Side-chain changes in a minibinder against a Priestia DUF4183 protein

The target is a DUF4183 domain-containing protein from Priestia.

Target sequence: MATTSLLYVTSSDGEKLEYTDSDASPNSETNEILSPSEVSYINLFINGMIQPQSNYTVEKGKLVLNEPLEETTPIVLQFIIIN

Starting minibinder: MEIIKKEKDYLKVRGKDEDGRKYTASKQRQPELEVISIGIPYGSNSFVSVVFILIDGKLTLEIMEFNVEISDEELKKLAKKGLKIYKKVKKLFQ

In silico complex, binder last:
Amino acid sequence: MATTSLLYVTSSDGEKLEYTDSDASPNSETNEILSPSEVSYINLFINGMIQPQSNYTVEKGKLVLNEPLEETTPIVLQFIIIN
Amino acid sequence: MEIIKKEKDYLKVRGKDEDGRKYTASKQRQPELEVISIGIPYGSNSFVSVVFILIDGKLTLEIMEFNVEISDEELKKLAKKGLKIYKKVKKLFQ
Repeated sequence: MATTSLLYVTSSDGEKLEYTDSDASPNSETNEILSPSEVSYINLFINGMIQPQSNYTVEKGKLVLNEPLEETTPIVLQFIIIN
Repeated sequence: MEIIKKEKDYLKVRGKDEDGRKYTASKQRQPELEVISIGIPYGSNSFVSVVFILIDGKLTLEIMEFNVEISDEELKKLAKKGLKIYKKVKKLFQ
């Protein structure tokens, strides 16, 4: 069983709720936010802490948080693909 | 260990490790996947997250660093410490 993990990395500006492909930091493994239908699992980490699935939504090219984060807060969106 | 939030598929706790350092651990369950992430502070805006991902009985470990550089020696120490905390959190809230 082969497992692939890809990380989309960004940070909060203190206000925005929506993050898109153009918000990816240079140290991201992918610039693209994948849809739930393209991957096996999606995990969100805020300040390195796994978040409940109910705190956010993901669709192709977009991550939406339910609440804004403090400025500079690190955000990692992980895509797990199991072949 | 102090429970901060407990839901059917999500748990957040705070505790202290064997060296007296504070940590925060968060657990999220999904069908056939469980994630436990353990945050250890290294300063006001610096921390490390030791992340355990369990998929279909196979456990993997990732360490995420935030505004801190960790030596190979410290990484080994963090992995061992994280595993002890992981086992505690996993056993307590199965």

All structures and outcomes here are computed predictions, with no experimental check.

The binder mutant Y10R/Q30T is predicted to lose a great deal of affinity relative to the starting design, which stays the reference (the best design so far). Binder Y10 hydrogen bonds to the backbone of target I50 and rests against Q51 and P52, while binder Q30 lies against target Y41 and Q53 and hydrogen bonds to N43. The mutant has no reliable docked structure. Losing both a ring and a long amide plausibly removes two anchors, but their shares can't be separated.

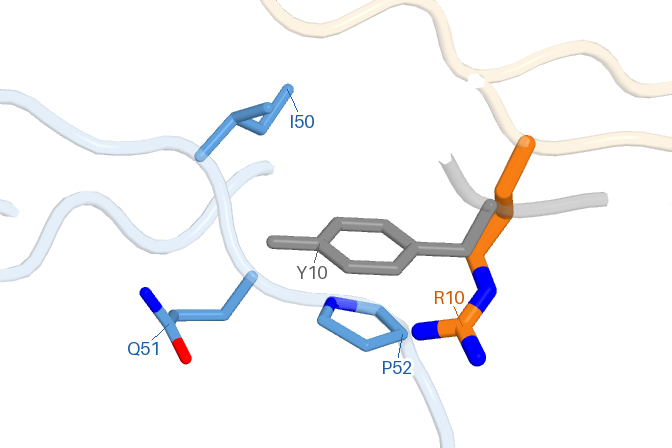
Binder Y10R near target I50, Q51 and P52, with the old side chain gray, the new one orange and target residues blue. Each close-up shows one of several predicted models, with close polar atoms joined by dashes; the text counts only contacts that most of the models share.

For E32L/E62R, the predicted verdict is improved binding, and it becomes the reference. Binder loop position 32 only grazes target Y41 with either residue. On strand 6, E62 hardly reaches target S5 and Q78, whereas R62 lies against target L7 and forms a salt bridge with E29. Reversing a charge near an acidic target residue is an appealing explanation, though L32 may contribute too.

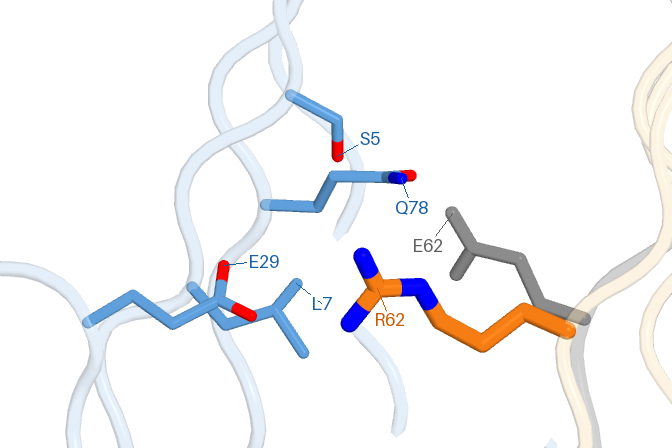
Binder E62R with target S5, L7, E29 and Q78.

L32V/I53R hurts predicted binding badly and is dropped. Binder L32 and I53 make only glancing contact, the first with target Y41 and the second with target Q78 and I80. The model cannot place the mutant with any certainty, so there are no new contacts to read. My guess is that a long, charged arginine fits poorly beside target I80.

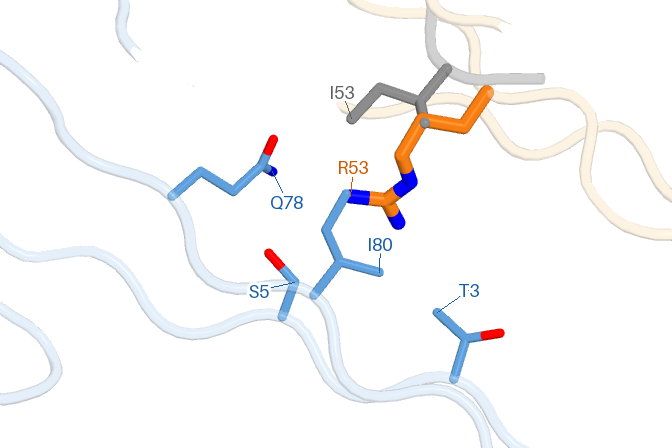
Binder I53R with target T3, S5, Q78 and I80.

Built into the reference, Q28E/K58I roughly preserves predicted binding, so the reference stands. On binder strand 3, Q28 sits against target I50, and the similarly shaped glutamate keeps that contact and adds P52. Binder position 58 has no lasting contact with either side chain.

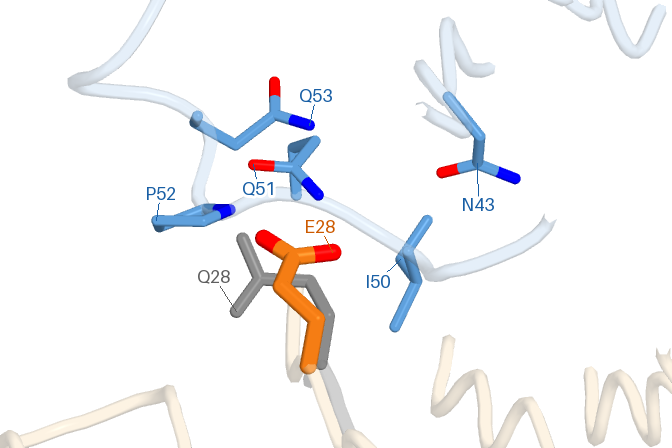
Binder Q28E with target I50, Q51, P52 and Q53.

The modeled complex suggests that R62K leaves binding about the same, and arginine is retained. The binder's lysine gives up both the contact with target L7 and the salt bridge to E29, and merely brushes Q78. So those arginine contacts look dispensable. The earlier gain may instead come from replacing a negative charge with a positive one, or from L32.

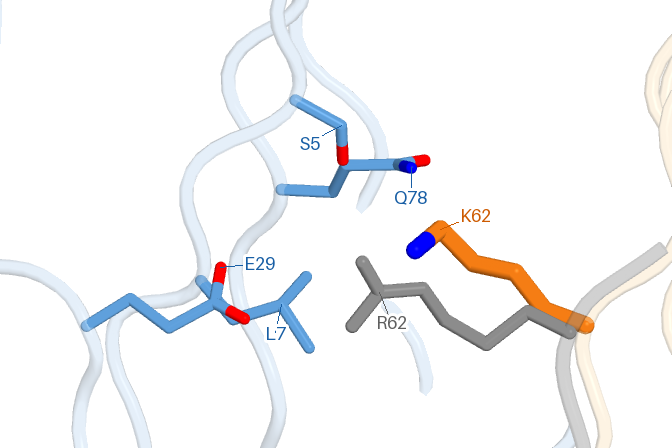
Binder R62K with target S5, L7, E29 and Q78.

The predicted effect of V35E is a large reduction in binding, and it is discarded. On binder strand 4, V35 sits against target F45 and I50. Glutamate keeps I50 and hydrogen bonds to target N43 and Q78, but loses F45. Binder Y10 and S26 gain contact with target I50, while Q28 loses it and Q30 lets go of target N43 and Q53. The new hydrogen bonds probably can't repay the cost of burying a carboxylate beside a hydrophobic patch.

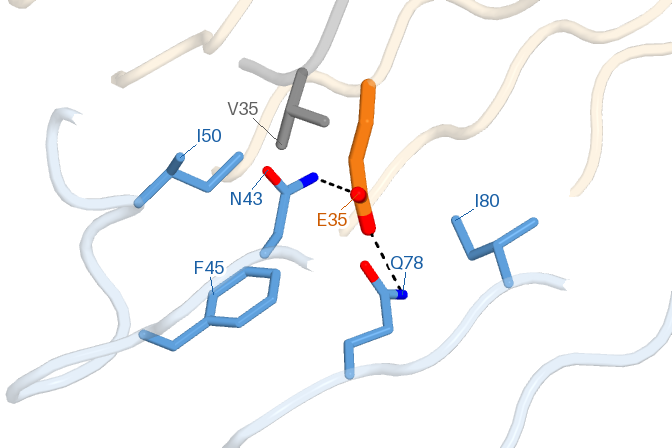
Binder V35E with target N43, F45, I50 and Q78.

T24N/Q28M/V51E is expected to lose much of the reference's affinity and is not kept. Binder position 24 still touches target M49, and M28 extends from target I50 to P52 and Q53. Binder E51 still meets target F45, but puts a charge against the ring where valine offered a nonpolar surface. Despite scattered gains elsewhere, binder V35 loses target F45, Q30 loses Q53 and I55 loses I80. I suspect E51 most, though this mutant doesn't isolate it.

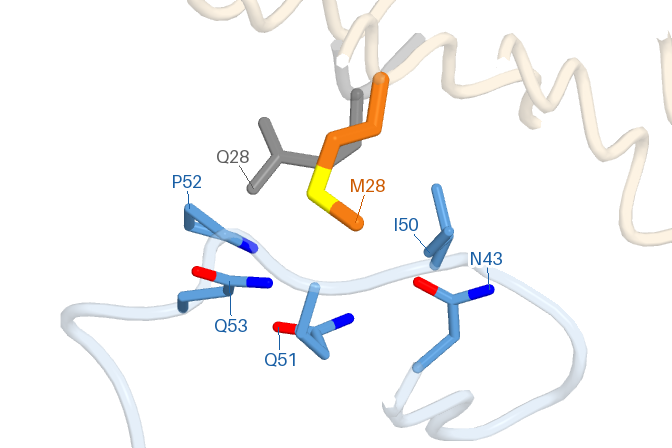
Binder Q28M with target I50, Q51, P52 and Q53.

For T24I/Q30R/V35L, the modeled verdict is sharply reduced binding, so the reference holds. Binder I24 keeps target M49, and L35 keeps F45 and I50. Binder R30 retains the glutamine's partners and adds a hydrogen bond to the backbone of target I42. A few peripheral contacts appear, and binder S37 stops packing against target I50. The contacts don't account for so large a drop, although crowding by three bigger side chains is possible.

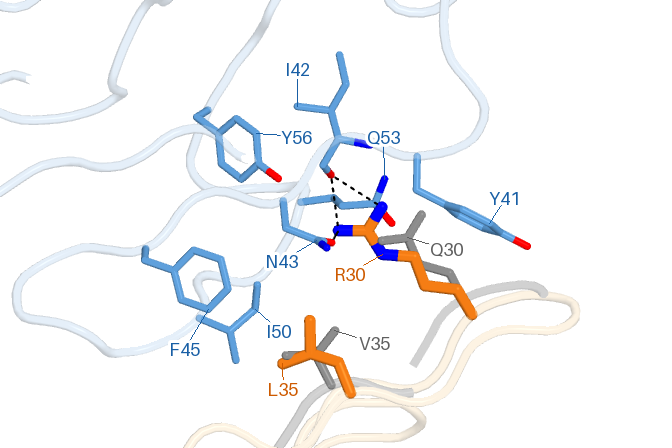
Binder Q30R and V35L with target Y41, I42, N43, F45, I50 and Q53.

S49T does severe harm to predicted binding and is set aside. On binder strand 5, S49 sits against target G48 and hydrogen bonds to its backbone. Threonine keeps the contact but loses the bond. Glycine lets a partner approach very closely, so the extra methyl group likely keeps the hydroxyl from lining up.

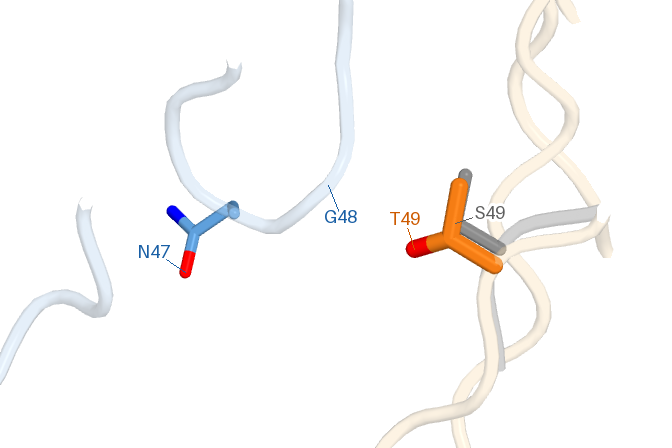
Binder S49T with target N47 and G48.

Introducing S26A tightens predicted binding, and this mutant is the new reference. On binder strand 3, both serine and alanine just skim target M49 and I50, but with alanine, binder Y10 gains packing against target I50. Removing an unpaired hydroxyl beside two hydrophobic side chains may let this region settle closer.

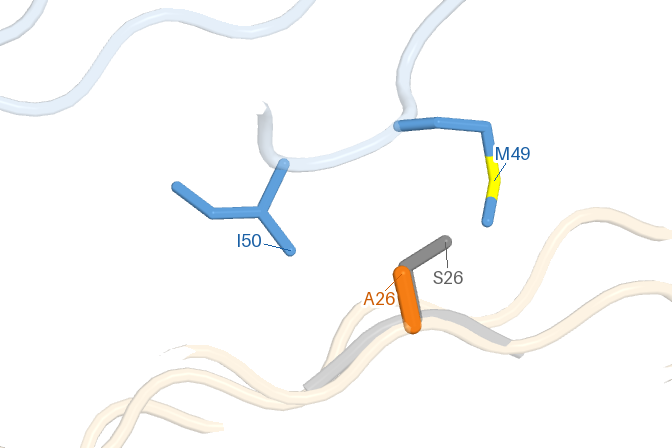
Binder S26A with target M49 and I50.

According to the model, Q28L/I55L/K76R makes little difference to binding, and none of it is carried forward. Binder L28 keeps target I50, while binder Q30 loses target Q53. On strand 5, L55 trades the isoleucine's contact with target I80 for Y41 and I82, also good partners for a nonpolar side chain. Position 76, on the binder's helix, makes no sustained contact either way.

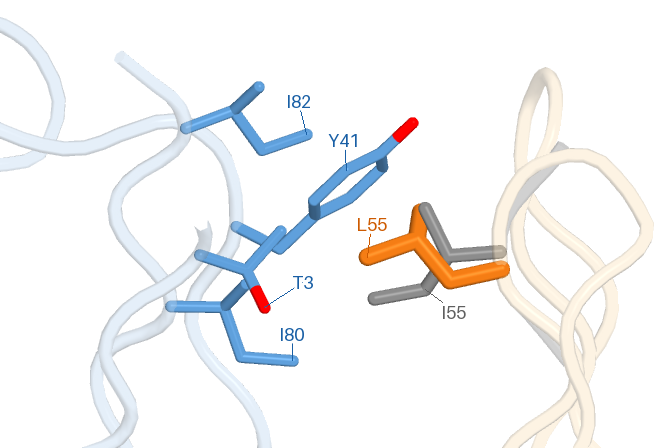
Binder I55L with target Y41, I80 and I82.

The predicted effect of Q28L alone is a reduction in binding, so Q28 stays. Leucine still touches target I50, but binder Q30 loses target Y41 and Q53 along with its hydrogen bond to N43. The damage thus seems to pass through a neighbor on the strand. It also suggests that I55L or K76R offsets this cost in the preceding mutant, with I55L likelier since it touches the target.

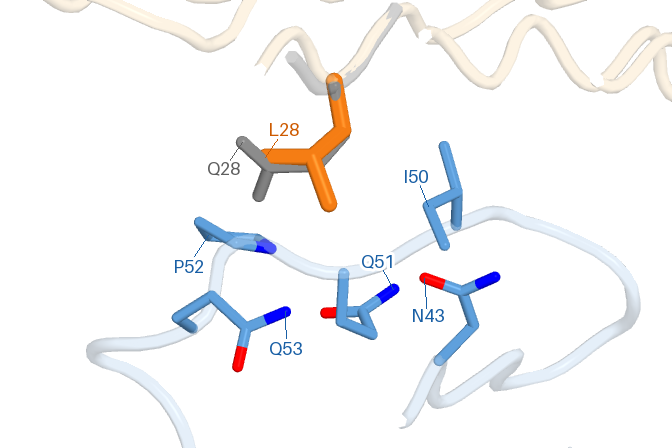
Binder Q28L with target N43, I50 and Q53.

I53N/K58V is predicted to lose affinity and is left behind. Binder N53 remains at the fringe of target Q78 and I80 and now grazes N43. Binder V58 picks up target M1, and R62 gains a hydrogen bond to the backbone of target S5. These gains don't explain the loss. Together with the I53R mutant, it hints that position 53 prefers a nonpolar residue, though neither substitution is tested alone.

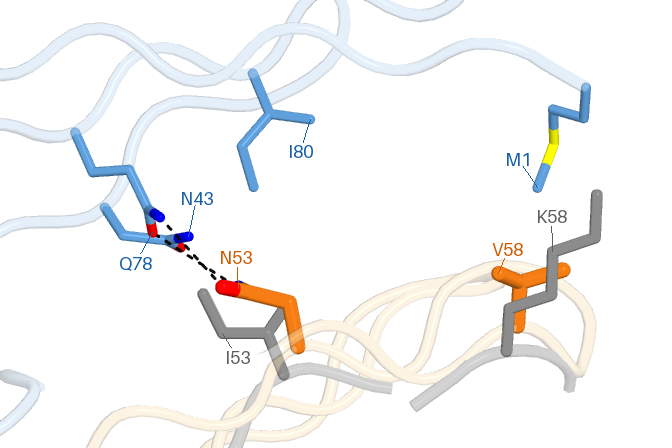
Binder I53N and K58V with target M1, N43, Q78 and I80.

The computed verdict on V51M is greatly reduced binding, and valine is retained. Methionine still contacts target F45, but binder M64 shifts from F45 to target L7, and binder S37 loses its packing on target I50. The longer side chain appears to displace its neighbors. With the V51E mutant in mind, I infer that this spot needs something compact as well as nonpolar.

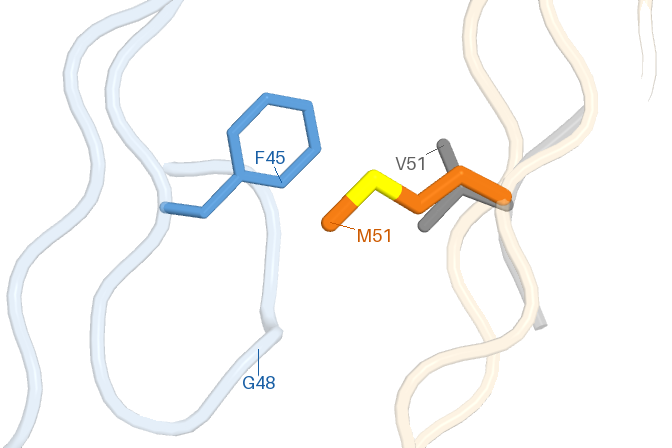
Binder V51M with target F45 and G48.

V35T/G39V/I55L helps predicted binding and takes over as the reference. Binder T35, shaped like valine, keeps target F45 and I50 and adds a hydrogen bond to N43 without glutamate's charge or length. On the same strand, G39 scarcely reaches target M49, whereas V39 packs against G48 and M49. Binder L55 again moves from target I80 to Y41 and I82, and binder A26 now packs against target M49. Each substitution makes chemical sense, but the credit belongs to the set.

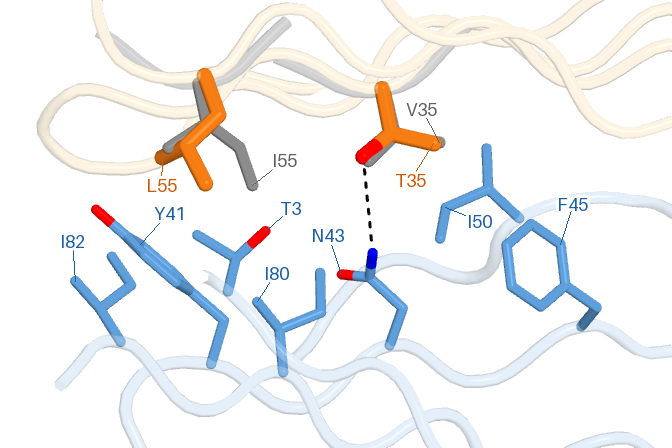
Binder V35T and I55L with target Y41, N43, F45, I50, I80 and I82.

Placed in the reference, Y10D/F47L loosens predicted binding and is not adopted. Binder D10 keeps only target P52, losing the tyrosine's backbone hydrogen bond to I50 and its packing on I50 and Q51. Binder Q28 picks up target Q51 and P52, and L47 touches target N47 as the phenylalanine does. The lost tyrosine is the likelier cause, consistent with the Y10R mutant, though both carry a second substitution.

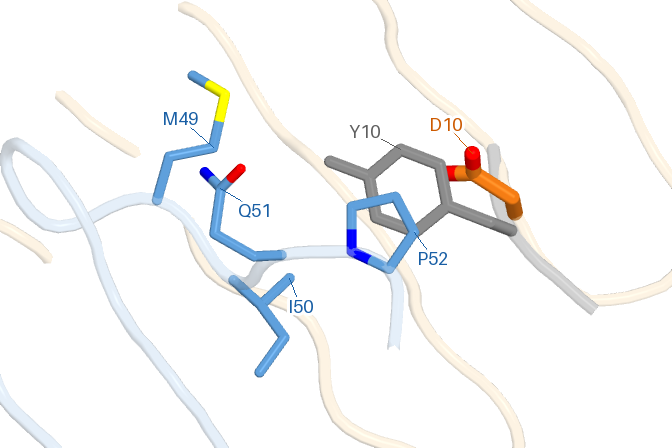
Binder Y10D with target I50, Q51 and P52.

The modeled complex suggests that E69K/F93L/Q94N leaves binding essentially unchanged, so the reference stands. All three are binder loop positions with no persistent target contact before or after, which fits the neutral result.

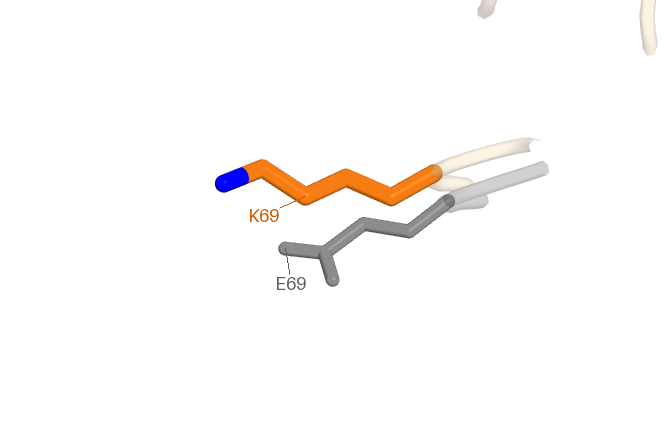
Binder E69K, with no target residue close enough to be drawn.

The best design overall carries S26A, E32L, V35T, G39V, I55L and E62R. It is predicted to bind far better than the start, and its modeled interface is confident.

Final minibinder: MEIIKKEKDYLKVRGKDEDGRKYTAAKQRQPLLETISIVIPYGSNSFVSVVFILLDGKLTLRIMEFNVEISDEELKKLAKKGLKIYKKVKKLFQ

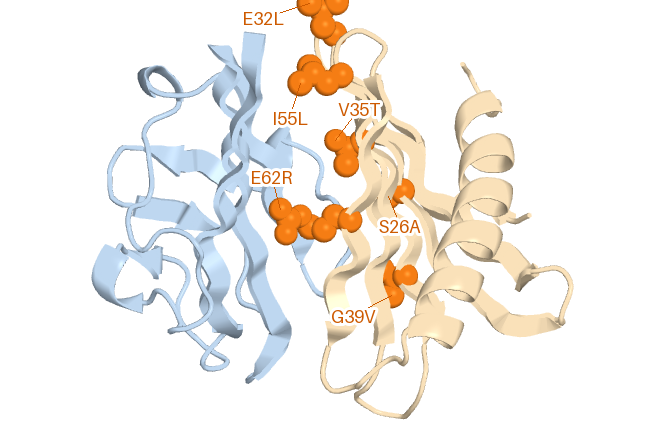
The whole final complex, with the target pale blue, the binder pale orange and the side chains changed from the start as orange spheres.

The predictions favor a close-fitting, mostly nonpolar sheet over target F45 and the loop from G48 to P52. Around target F45 and I50, that means compact binder residues, valine at 51 and threonine or valine at 35, with M64 and F66 extending the cover to target P74 and V76. Beside target M49, they favor alanine at binder 26 and, as part of a set, valine at 39. Binder L55 meets target Y41 and I82, and position 53 is probably best left nonpolar.

The favored polar contacts are uncharged and precisely placed: binder S49 to the backbone of target G48, binder Y10 and S37 to the backbone of I50, and binder Q30 and T35 to target N43. At binder 62, either arginine or lysine serves. The models argue against burying a charge near target F45, enlarging binder 49 or 51, removing the Y10 ring, or pulling Q30 from its partners, and extra contacts elsewhere are no guarantee of making up for such changes.